# Mutations in an antibody Fv against cytochrome C

The target is cytochrome C from Alteromonadaceae: MKKLCLLVCLTLGFTASVTAEGDPEAGKAKSAVCAACHGPDGNSMIDMNPKIAGQHANYLAKQLTEFRLASSTGGAEGRNNAVMNGMAAPLSDQDIADLAAYFSSQEAKPGATPENFVEAGAALYRGGDADRGVTACIACHGPSGNGMQLAGFPDISGQHVAYTTAQLKAFRAGERHNDMNGMMRDVASKLTDEDIEILANYIAGLH

The starting Fv, numbered sequentially along each chain, is: VH: EVQLQQSGPELVQPGASVKISCKTSGYTFTDHDLHWVKQSHGKSLEWIGGIFPDDGFTSYKQSFKDKATLTVDKSSSTAYMELNSLTSEDSAVYYCATEFFEYWGQGTLVTVSA VL: DILLTQSPAILSVSPGERVSFSCRASQSILILVHWFQQRINGSPRLLIEYASLLESGIPSRFSGSGSGTDFTLTINSVESEDIADYYCQQFTQWPYTFGSGTKLEIK

Co-folded model of the target and the binder:
């Protein structure tokens, strides 16, 4: 039920010149170095490396830009990850746009939620926990985990349990701090390790 | 075009039950939560609860847990709310709304005769 | 439950004036606030999503701002068609809650 994108596609074509539009074919040509960790189409087979297939292009561009920023600021700003900082450091703005267009155009492969996490995961993901002040994930990431591109909320659906666990813990600890207005740090700060396990497993089965 | 069309007004006696329908169109019914909201005359809006049509998962505001029952019929893309043991305090307009309250039904007036 | 306090209860302004509606939450709700317009005998109409995102089809004279606990809806130049009740709503967690509303009157 997302309607803003349709209306922004207005009658007149000035829009293409305002932003550097990514070319998915150029992105594919540039993606070979990414494939070792993320797979040729962005469907990583390694649970420590995220699936990036089908992710919103603006989110991918933001992450690559902020990995690059962390490289140039010694980790003081942006998103700090030694491997990705090194990979992003030589990328131009056009390279980032092209890679984002390529991976965003790929189809995400689904994951699964173990049965024992379905009930607890649904409750926590959809309703949060009022007694503990836990914000419901569904408010930003949607009922299927697909996020909302216009608001900058990433698609988290089907992501590897290990990656989701690591990111929620990194936000909770403040080690990952590139979240808009500190929103994910605020959300994660309320989560126990048990909550994180429940959510990471529930999210893995969203599609 | 997303549309939520609710059943018509109800005039009921105290102690009775009423079942309100919300027929949806223009989107995939099973992909999104659907919510119910109460508005008493001259007062603000109050969330009653929500339902995920795909699997029937429901949640309710605590004050409505013994008052309201949410169900769906997936084959007709229709959500239902049943209110039981009606009192004059249940007289209100009741709305259904989509997951993020982007689209609302026209409302169903329930009047419980004193 | 998260309490949303709207003030004032009634705003009376002249056409063309700038008006602001206040919504204060009893705890942080991040940016998870929607604003709704409800004309007499009408259903609520979504104006602003996520504190500041203007809904498609809503005139640009409407804008929203805020994060955390304090949120503002602004009409830059009020028009007669803006006569309505205005509600804020949070959706951070169940139960979802709405503010008490602010009635806009045009002199």
């Amino acid at each position: 039920m997302k309607k803003l994108c349709l209306l922004v596609c207005l009658t007149l074509g000035f829009t293409a010149s305002v932003t550097a539009e990514g070319d998915p074919e150029a992105g594919k040509a540039k993606s070979a170095v990414c494939a070792a960790c993320h797979g040729p189409d962005g469907n990583s087979m390694i649970d420590m490396n995220p699936k990036i297939a089908g992710q919103h292009a603006n989110y991918l561009a933001k992450q690559l830009t902020e990995f690059r920023l962390a490289s140039s600021t010694g980790g003081a700003e942006g998103r700090n990850n030694a491997v990705m900082n090194g990979m992003a450091a030589p990328l131009s703005d056009q390279d980032i746009a092209d890679l984002a267009a390529y991976f965003s155009s790929q189809e995400a492969k689904p994951g699964a939620t173990p049965e024992n996490f379905v009930e607890a995961g649904a409750a926590l993901y959809r309703g949060g926990d009022a007694d503990r002040g836990v914000t419901a994930c569904i408010a930003c990431h949607g009922p299927s985990g697909n996020g909302m591109q216009l608001a900058g909320f990433p698609d988290i659906s089907g992501q590897h349990v290990a990656y989701t666990t690591a990111q929620l813990k990194a936000f909770r600890a403040g080690e990952r701090h590139n979240d808009m207005n500190g929103m994910m740090r605020d959300v994660a700060s309320k989560l126990t390790d048990e909550d994180i396990e429940i959510l990471a497993n529930y999210i893995a089965g969203l599609h | 075009e997303v549309q939520l069309q609710q059943s018509g007004p109800e005039l009921v006696q105290p102690g009775a039950s009423v079942k309100i329908s919300c027929k949806t169109s223009g989107y995939t019914f099973t992909d999104h939560d659907l919510h119910w909201v109460k508005q008493s005359h001259g007062k603000s809006l109050e969330w009653i609860g929500g339902i995920f049509p795909d699997d029937g998962f429901t949640s309710y505001k605590q004050s409505f847990k013994d008052k309201a029952t949410l169900t769906v019929d997936k084959s007709s893309s229709t959500a239902y709310m049943e209110l039981n043991s009606l009192t004059s305090e249940d007289s209100a307009v009741y709305y259904c709304a989509t997951e993020f309250f982007e689209y609302w039904g026209q409302g169903t007036l329930v009047t419980v005769s004193a | 439950d998260i309490l949303l306090t709207q003030s004032p209860a009634i705003l009376s302004v002249s056409p063309g004036e700038r008006v602001s509606f206040s919504c204060r939450a009893s705890q942080s709700i991040l940016i998870l606030v929607h604003w709704f317009q409800q004309r007499i005998n009408g259903s609520p109409r979504l104006l602003i999503e996520y504190a500041s995102l203007l809904e498609s089809g809503i005139p640009s004279r409407f804008s929203g701002s805020g994060s955390g606990t304090d949120f503002t809806l602004t009409i830059n130049s009020v028009e007669s068609e803006d006569i309505a009740d205005y509600y804020c709503q949070q959706f951070t967690q169940w139960p979802y809650t709405f503010g008490s509303g602010t009635k806009l009157e045009i002199k």

All structures and binding effects are computed rather than measured, and may be mistaken.

## L:Y50→N and L:L54→D

Predicted affinity for the light-chain mutant L:Y50→N with L:L54→D is sharply down. In the starting design, the initial baseline, L:Y50 of CDR-L2 hydrogen-bonds to the A139 backbone and lies against M148 and F153 (unprefixed residues are the target's). L:L54 has no stable contact. The mutant cannot be placed reliably, plausibly because asparagine lacks tyrosine's reach, although L:D54 may contribute.

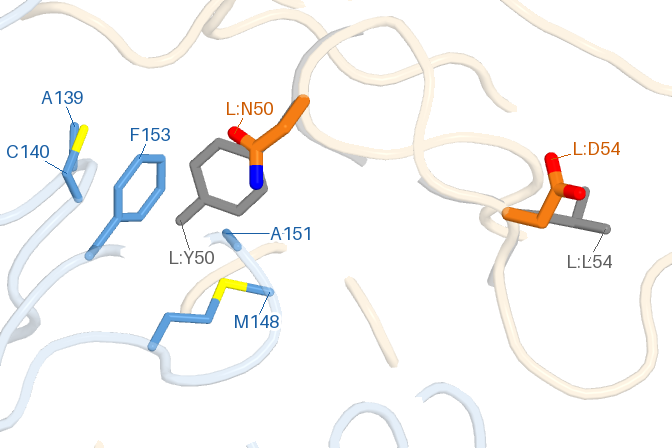
L:Y50→N and L:L54→D near A139, M148 and F153, with old side chains gray, new ones orange and target residues blue. Dashes in these pictures mark polar contacts in a single prediction; the discussion ignores those that don't recur across predictions.

## H:D54→E and L:W94→F

The variant pairing heavy-chain H:D54→E with L:W94→F has a modelled grip about as tight as before. Neither acid at H:54 in CDR-H2 engages the target steadily. In CDR-L3, L:F94 preserves tryptophan's packing against R126 and G127 and its main-chain hydrogen bond to G127, so a smaller ring seems sufficient. The baseline stands.

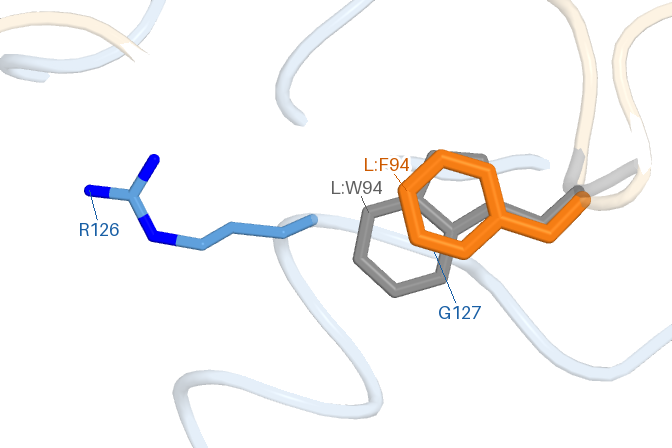
L:W94→F beside R126 and G127.

## L:Y50→I

Upon L:Y50→I, the complex is expected to form far less readily. No dependable binding mode emerges, and here a single mutation is responsible. Isoleucine is hydrophobic, but offers neither a hydroxyl for A139 nor a flat ring for M148 and F153, which probably explains the loss.

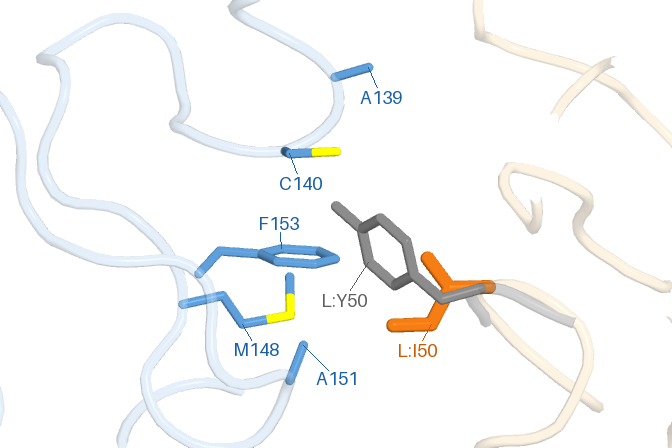
L:Y50→I beside A139, M148 and F153.

## L:Y50→V and L:T92→Y

For L:Y50→V with L:T92→Y, computed affinity falls steeply. The baseline's L:T92, in CDR-L3, makes a main-chain hydrogen bond with A136; the mutant's contacts are uncertain. Removing L:Y50 could account for the fall by itself, so little can be concluded about L:Y92.

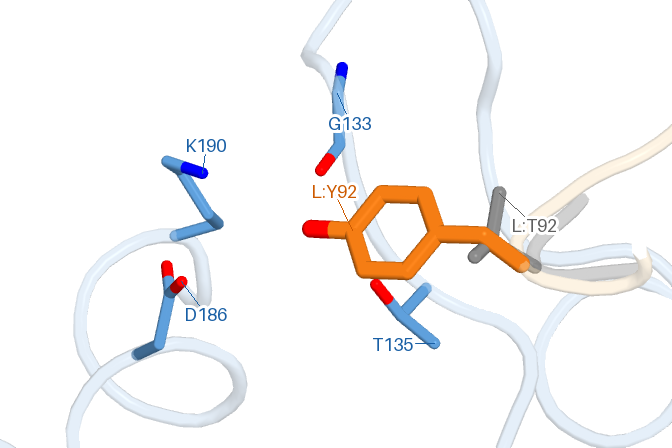
L:T92→Y, superimposed on the baseline pose, near G133, T135, D186 and K190.

## H:D33→Y

The H:D33→Y variant's predicted grip is looser than before. H:D33 in CDR-H1 forms a salt bridge with R126, which neutral tyrosine cannot reproduce. The mutant has no well-defined pose, but the result suggests that R126 favors a negative charge nearby.

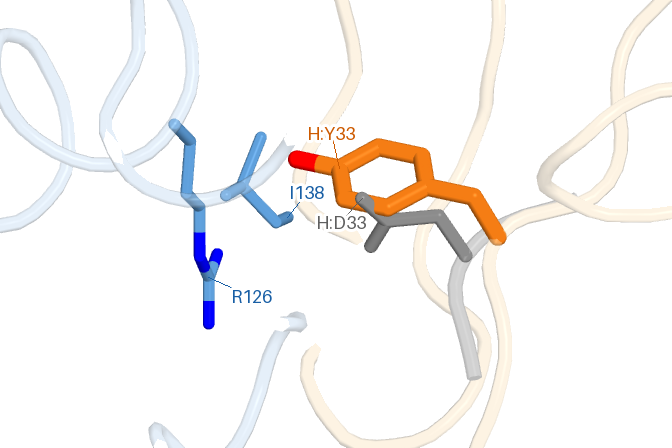
H:D33→Y beside R126 and I138.

## L:L30→N and L:F91→V

With L:L30→N and L:F91→V, the modelled complex forms much less readily. In the baseline, L:L30 of CDR-L1 rests on M183 and D186, and L:F91 of CDR-L3 covers A139. The mutant's geometry is unresolved; both mutations remove nonpolar surface, and either could be responsible.

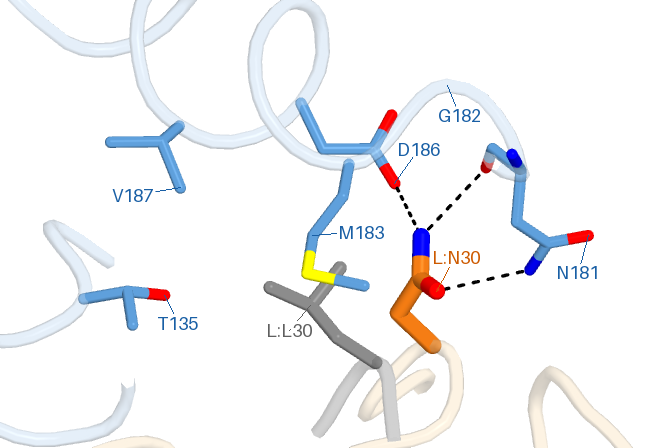
L:L30→N near T135, M183 and D186.

## H:L34→I and L:W94→F

Predicted affinity is up for H:L34→I with L:W94→F, and this mutant becomes the baseline. L:F94 again retains the contacts with R126 and G127, while H:34 in CDR-H1 has no steady target contact before or after. Elsewhere, L:L30 loses touch with M183. These contacts do not explain the gain, although an indirect effect of H:I34 on its loop is conceivable.

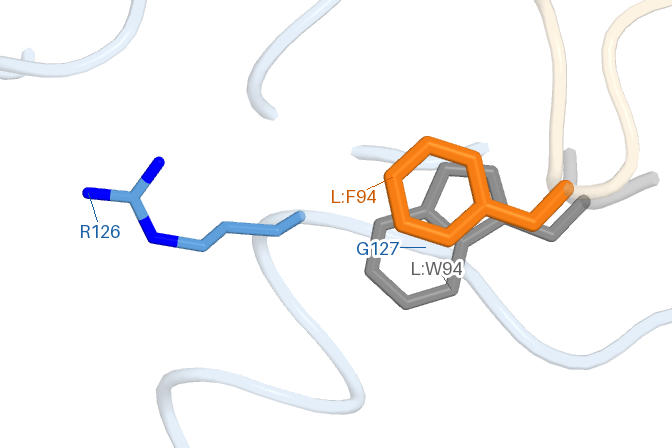
L:W94→F with R126 and G127.

## L:Y50→F and L:Y96→L

The variant carrying L:Y50→F and L:Y96→L is expected to grip far more loosely. Phenylalanine keeps the ring but cannot hydrogen-bond to A139, and leucine replaces a CDR-L3 aromatic that only grazes R126 and I138. The missing hydroxyl is a plausible cause, but with paired mutations and no trustworthy pose, this is unproven.

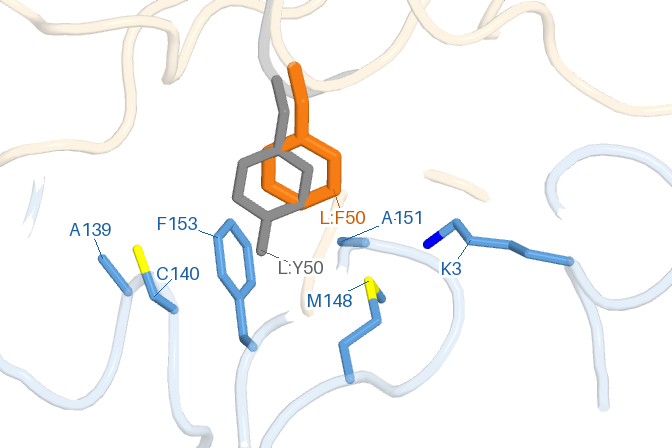
L:Y50→F near A139, M148 and F153.

## H:H32→Y and L:Q93→M

Upon H:H32→Y and L:Q93→M, the complex is predicted to form more readily, and both mutations are carried forward. In CDR-H1, H:Y32 settles against P143, which histidine only brushes. In CDR-L3, L:M93 keeps glutamine's contact with A130 and extends to G133. Aromatic rings suit proline, and flexible methionine fits against small residues, so either or both may help.

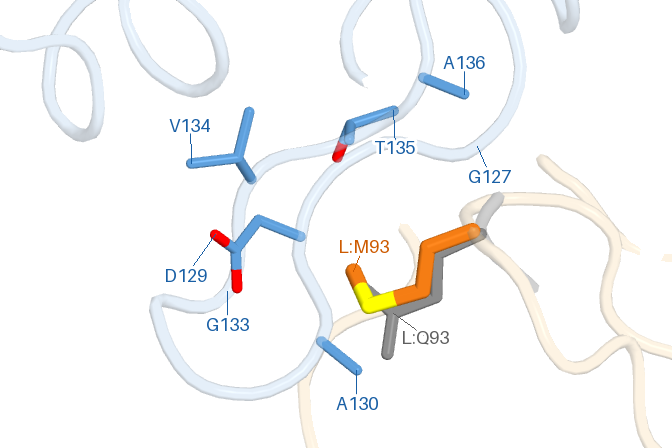
L:Q93→M beside A130 and G133.

## L:L30→G and L:F91→A

Computed affinity for L:L30→G with L:F91→A is far down. The mutations strip away side chains that meet D186 and A139, respectively, leaving no convincing binding mode. Lost packing is a likely cause, and glycine may also loosen CDR-L1.

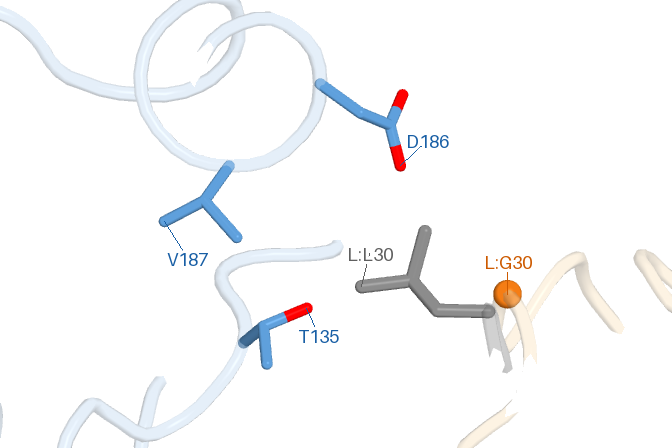
L:L30→G near T135, D186 and V187.

## L:I31→A and L:Y96→F

With L:I31→A and L:Y96→F, the modelled grip is much looser. Alanine shortens the CDR-L1 side chain that touches M183, while phenylalanine removes a hydroxyl from the ring bordering R126 and I138. The mutant cannot be positioned with confidence, and the two effects cannot be separated.

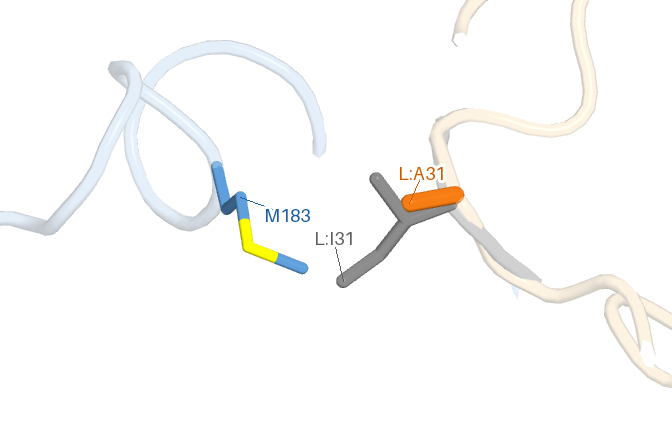
L:I31→A beside M183.

## H:F100→Q

After H:F100→Q, the complex is expected to form about as readily as before. H:F100 in CDR-H3 lies against A139, whereas glutamine merely skims I138 and A139. The ring therefore appears to contribute little, although the baseline retains it.

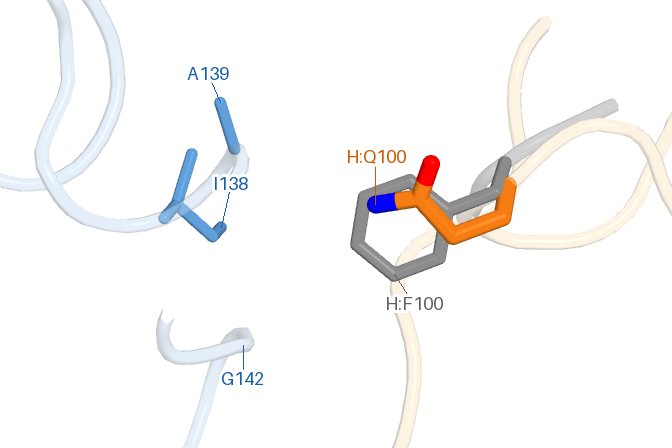
H:F100→Q near I138, A139 and G142.

## L:M93→T and L:Y96→W

Predicted affinity is down for L:M93→T with L:Y96→W. L:T93 keeps A130 but trades G133 for G128, L:W96 meets I138 more fully, and L:T92 gains contact with T135. The added packing does not explain the decline, which may reflect the loss of methionine or the cost of accommodating tryptophan.

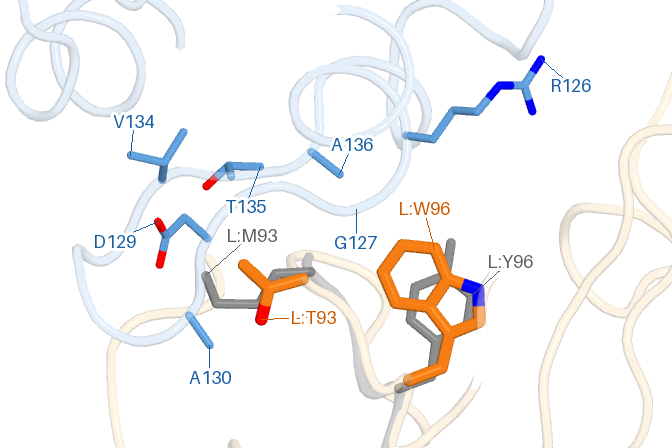
L:M93→T and L:Y96→W near R126, A130 and T135.

## H:E99→R

The H:E99→R variant's computed grip is far tighter, making it the new baseline. Glutamate at this CDR-H3 position contacts P143; arginine reaches I138 as well. H:F52 also gains I138, and the salt bridge to R126 passes from H:D33 to H:D55. The gain belongs to this mutation, and probably arises from the longer side chain's packing together with the rearrangement around it.

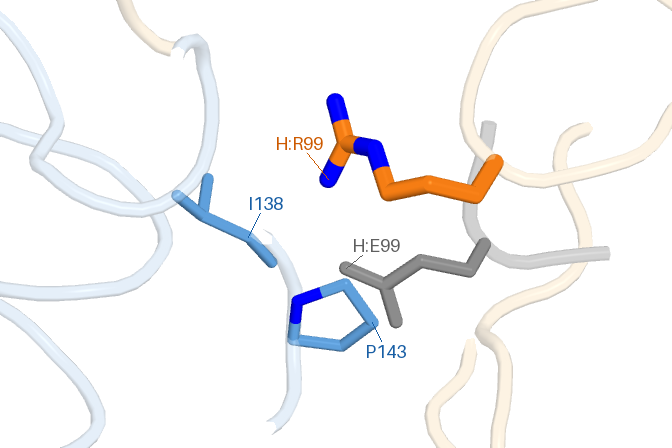
H:E99→R beside I138 and P143.

## H:F52→L and H:T98→S

Upon H:F52→L and H:T98→S, the predicted complex forms far less readily. In CDR-H2, H:L52 still touches R126 but gives up I138, and H:R99 loses both I138 and P143. Neither residue at H:98 contacts the target steadily. The smaller leucine may undermine this cluster, or serine may shift CDR-H3.

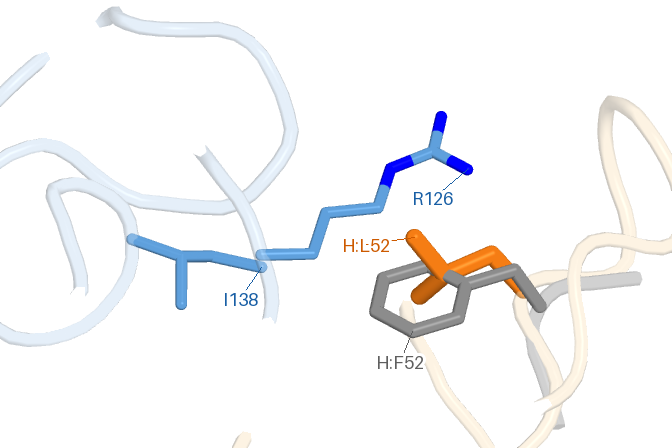
H:F52→L beside R126 and I138.

## L:L32→R and L:T92→E

For L:L32→R with L:T92→E, modelled affinity drops heavily. In the baseline, L:L32 of CDR-L1 sits against A139 and L:T92 bonds to the A136 backbone. No reliable pose is found for the mutant, perhaps because either charge is costly to bury against this nonpolar stretch.

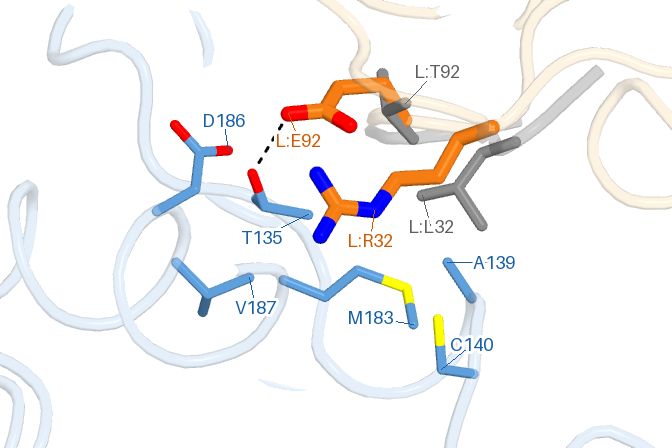
L:L32→R and L:T92→E near T135, A139 and D186.

## H:F52→W and L:L30→K

The variant with H:F52→W and L:L30→K has a looser predicted grip and is not retained. H:W52 keeps R126 and I138. L:K30 still lies against D186, adding a salt bridge to it and a hydrogen bond to T135, and L:L32 picks up C140. The contacts alone do not explain the loss; desolvating lysine or fitting the larger ring may outweigh them.

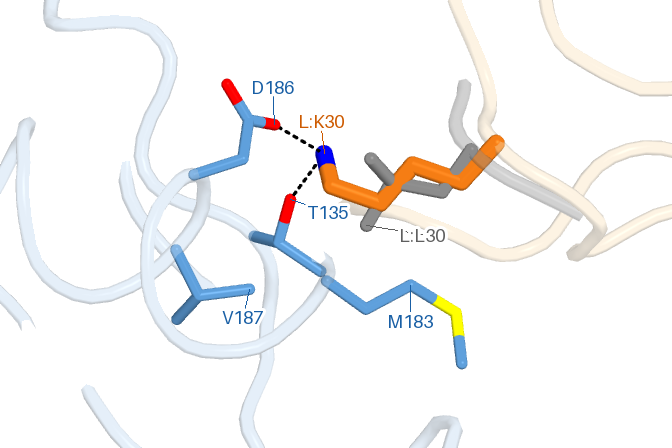
L:L30→K near T135, M183 and D186.

## The resulting design and the target's preferences

The best design carries H:H32→Y, H:L34→I, H:E99→R, L:Q93→M and L:W94→F. Its interface is confidently modelled, and it is predicted to bind far better than the starting Fv.

Its sequence is: VH: EVQLQQSGPELVQPGASVKISCKTSGYTFTDYDIHWVKQSHGKSLEWIGGIFPDDGFTSYKQSFKDKATLTVDKSSSTAYMELNSLTSEDSAVYYCATRFFEYWGQGTLVTVSA VL: DILLTQSPAILSVSPGERVSFSCRASQSILILVHWFQQRINGSPRLLIEYASLLESGIPSRFSGSGSGTDFTLTINSVESEDIADYYCQQFTMFPYTFGSGTKLEIK

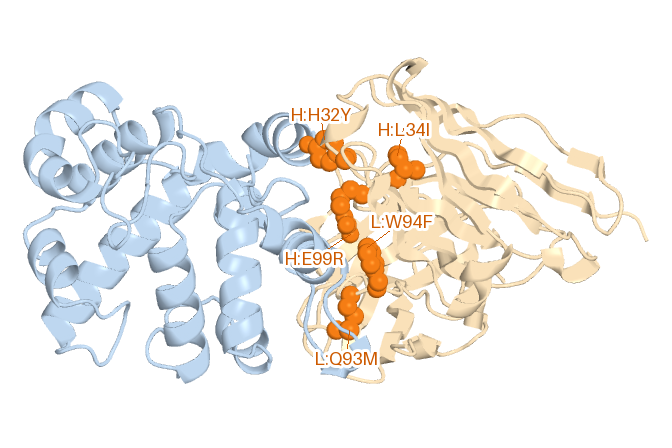
The final complex, with the target pale blue, the binder pale orange and side chains that differ from the start as orange spheres.

On the light chain, the predictions favor tyrosine at L:50, whose hydroxyl meets the A139 backbone while its ring covers M148 and F153. Every mutant replacing it fares far worse, although only isoleucine is tested alone. They also favor keeping the hydrophobic L:L30, L:I31, L:L32 and L:F91 around A139, M183 and D186. Shrinking or charging these is best avoided, on the evidence of paired mutations. L:92 and L:94 supply main-chain hydrogen bonds to A136 and G127, and L:94 accepts phenylalanine or tryptophan. L:Y96 is safest left alone, though its effect is never isolated.

On the heavy chain, the clearest predicted preference is arginine at H:99, spanning I138 and P143. Around it, the models favor phenylalanine at H:52 and acidic partners for R126, supplied in the final design by H:D54 and H:D55. H:Y32 against P143 and L:M93 against A130 and G133 are favored as a pair, while H:100 tolerates glutamine. Overall, the predictions favor close nonpolar packing, preserved backbone hydrogen bonds and negative charge beside R126, and they caution against treating extra contacts as gains in themselves.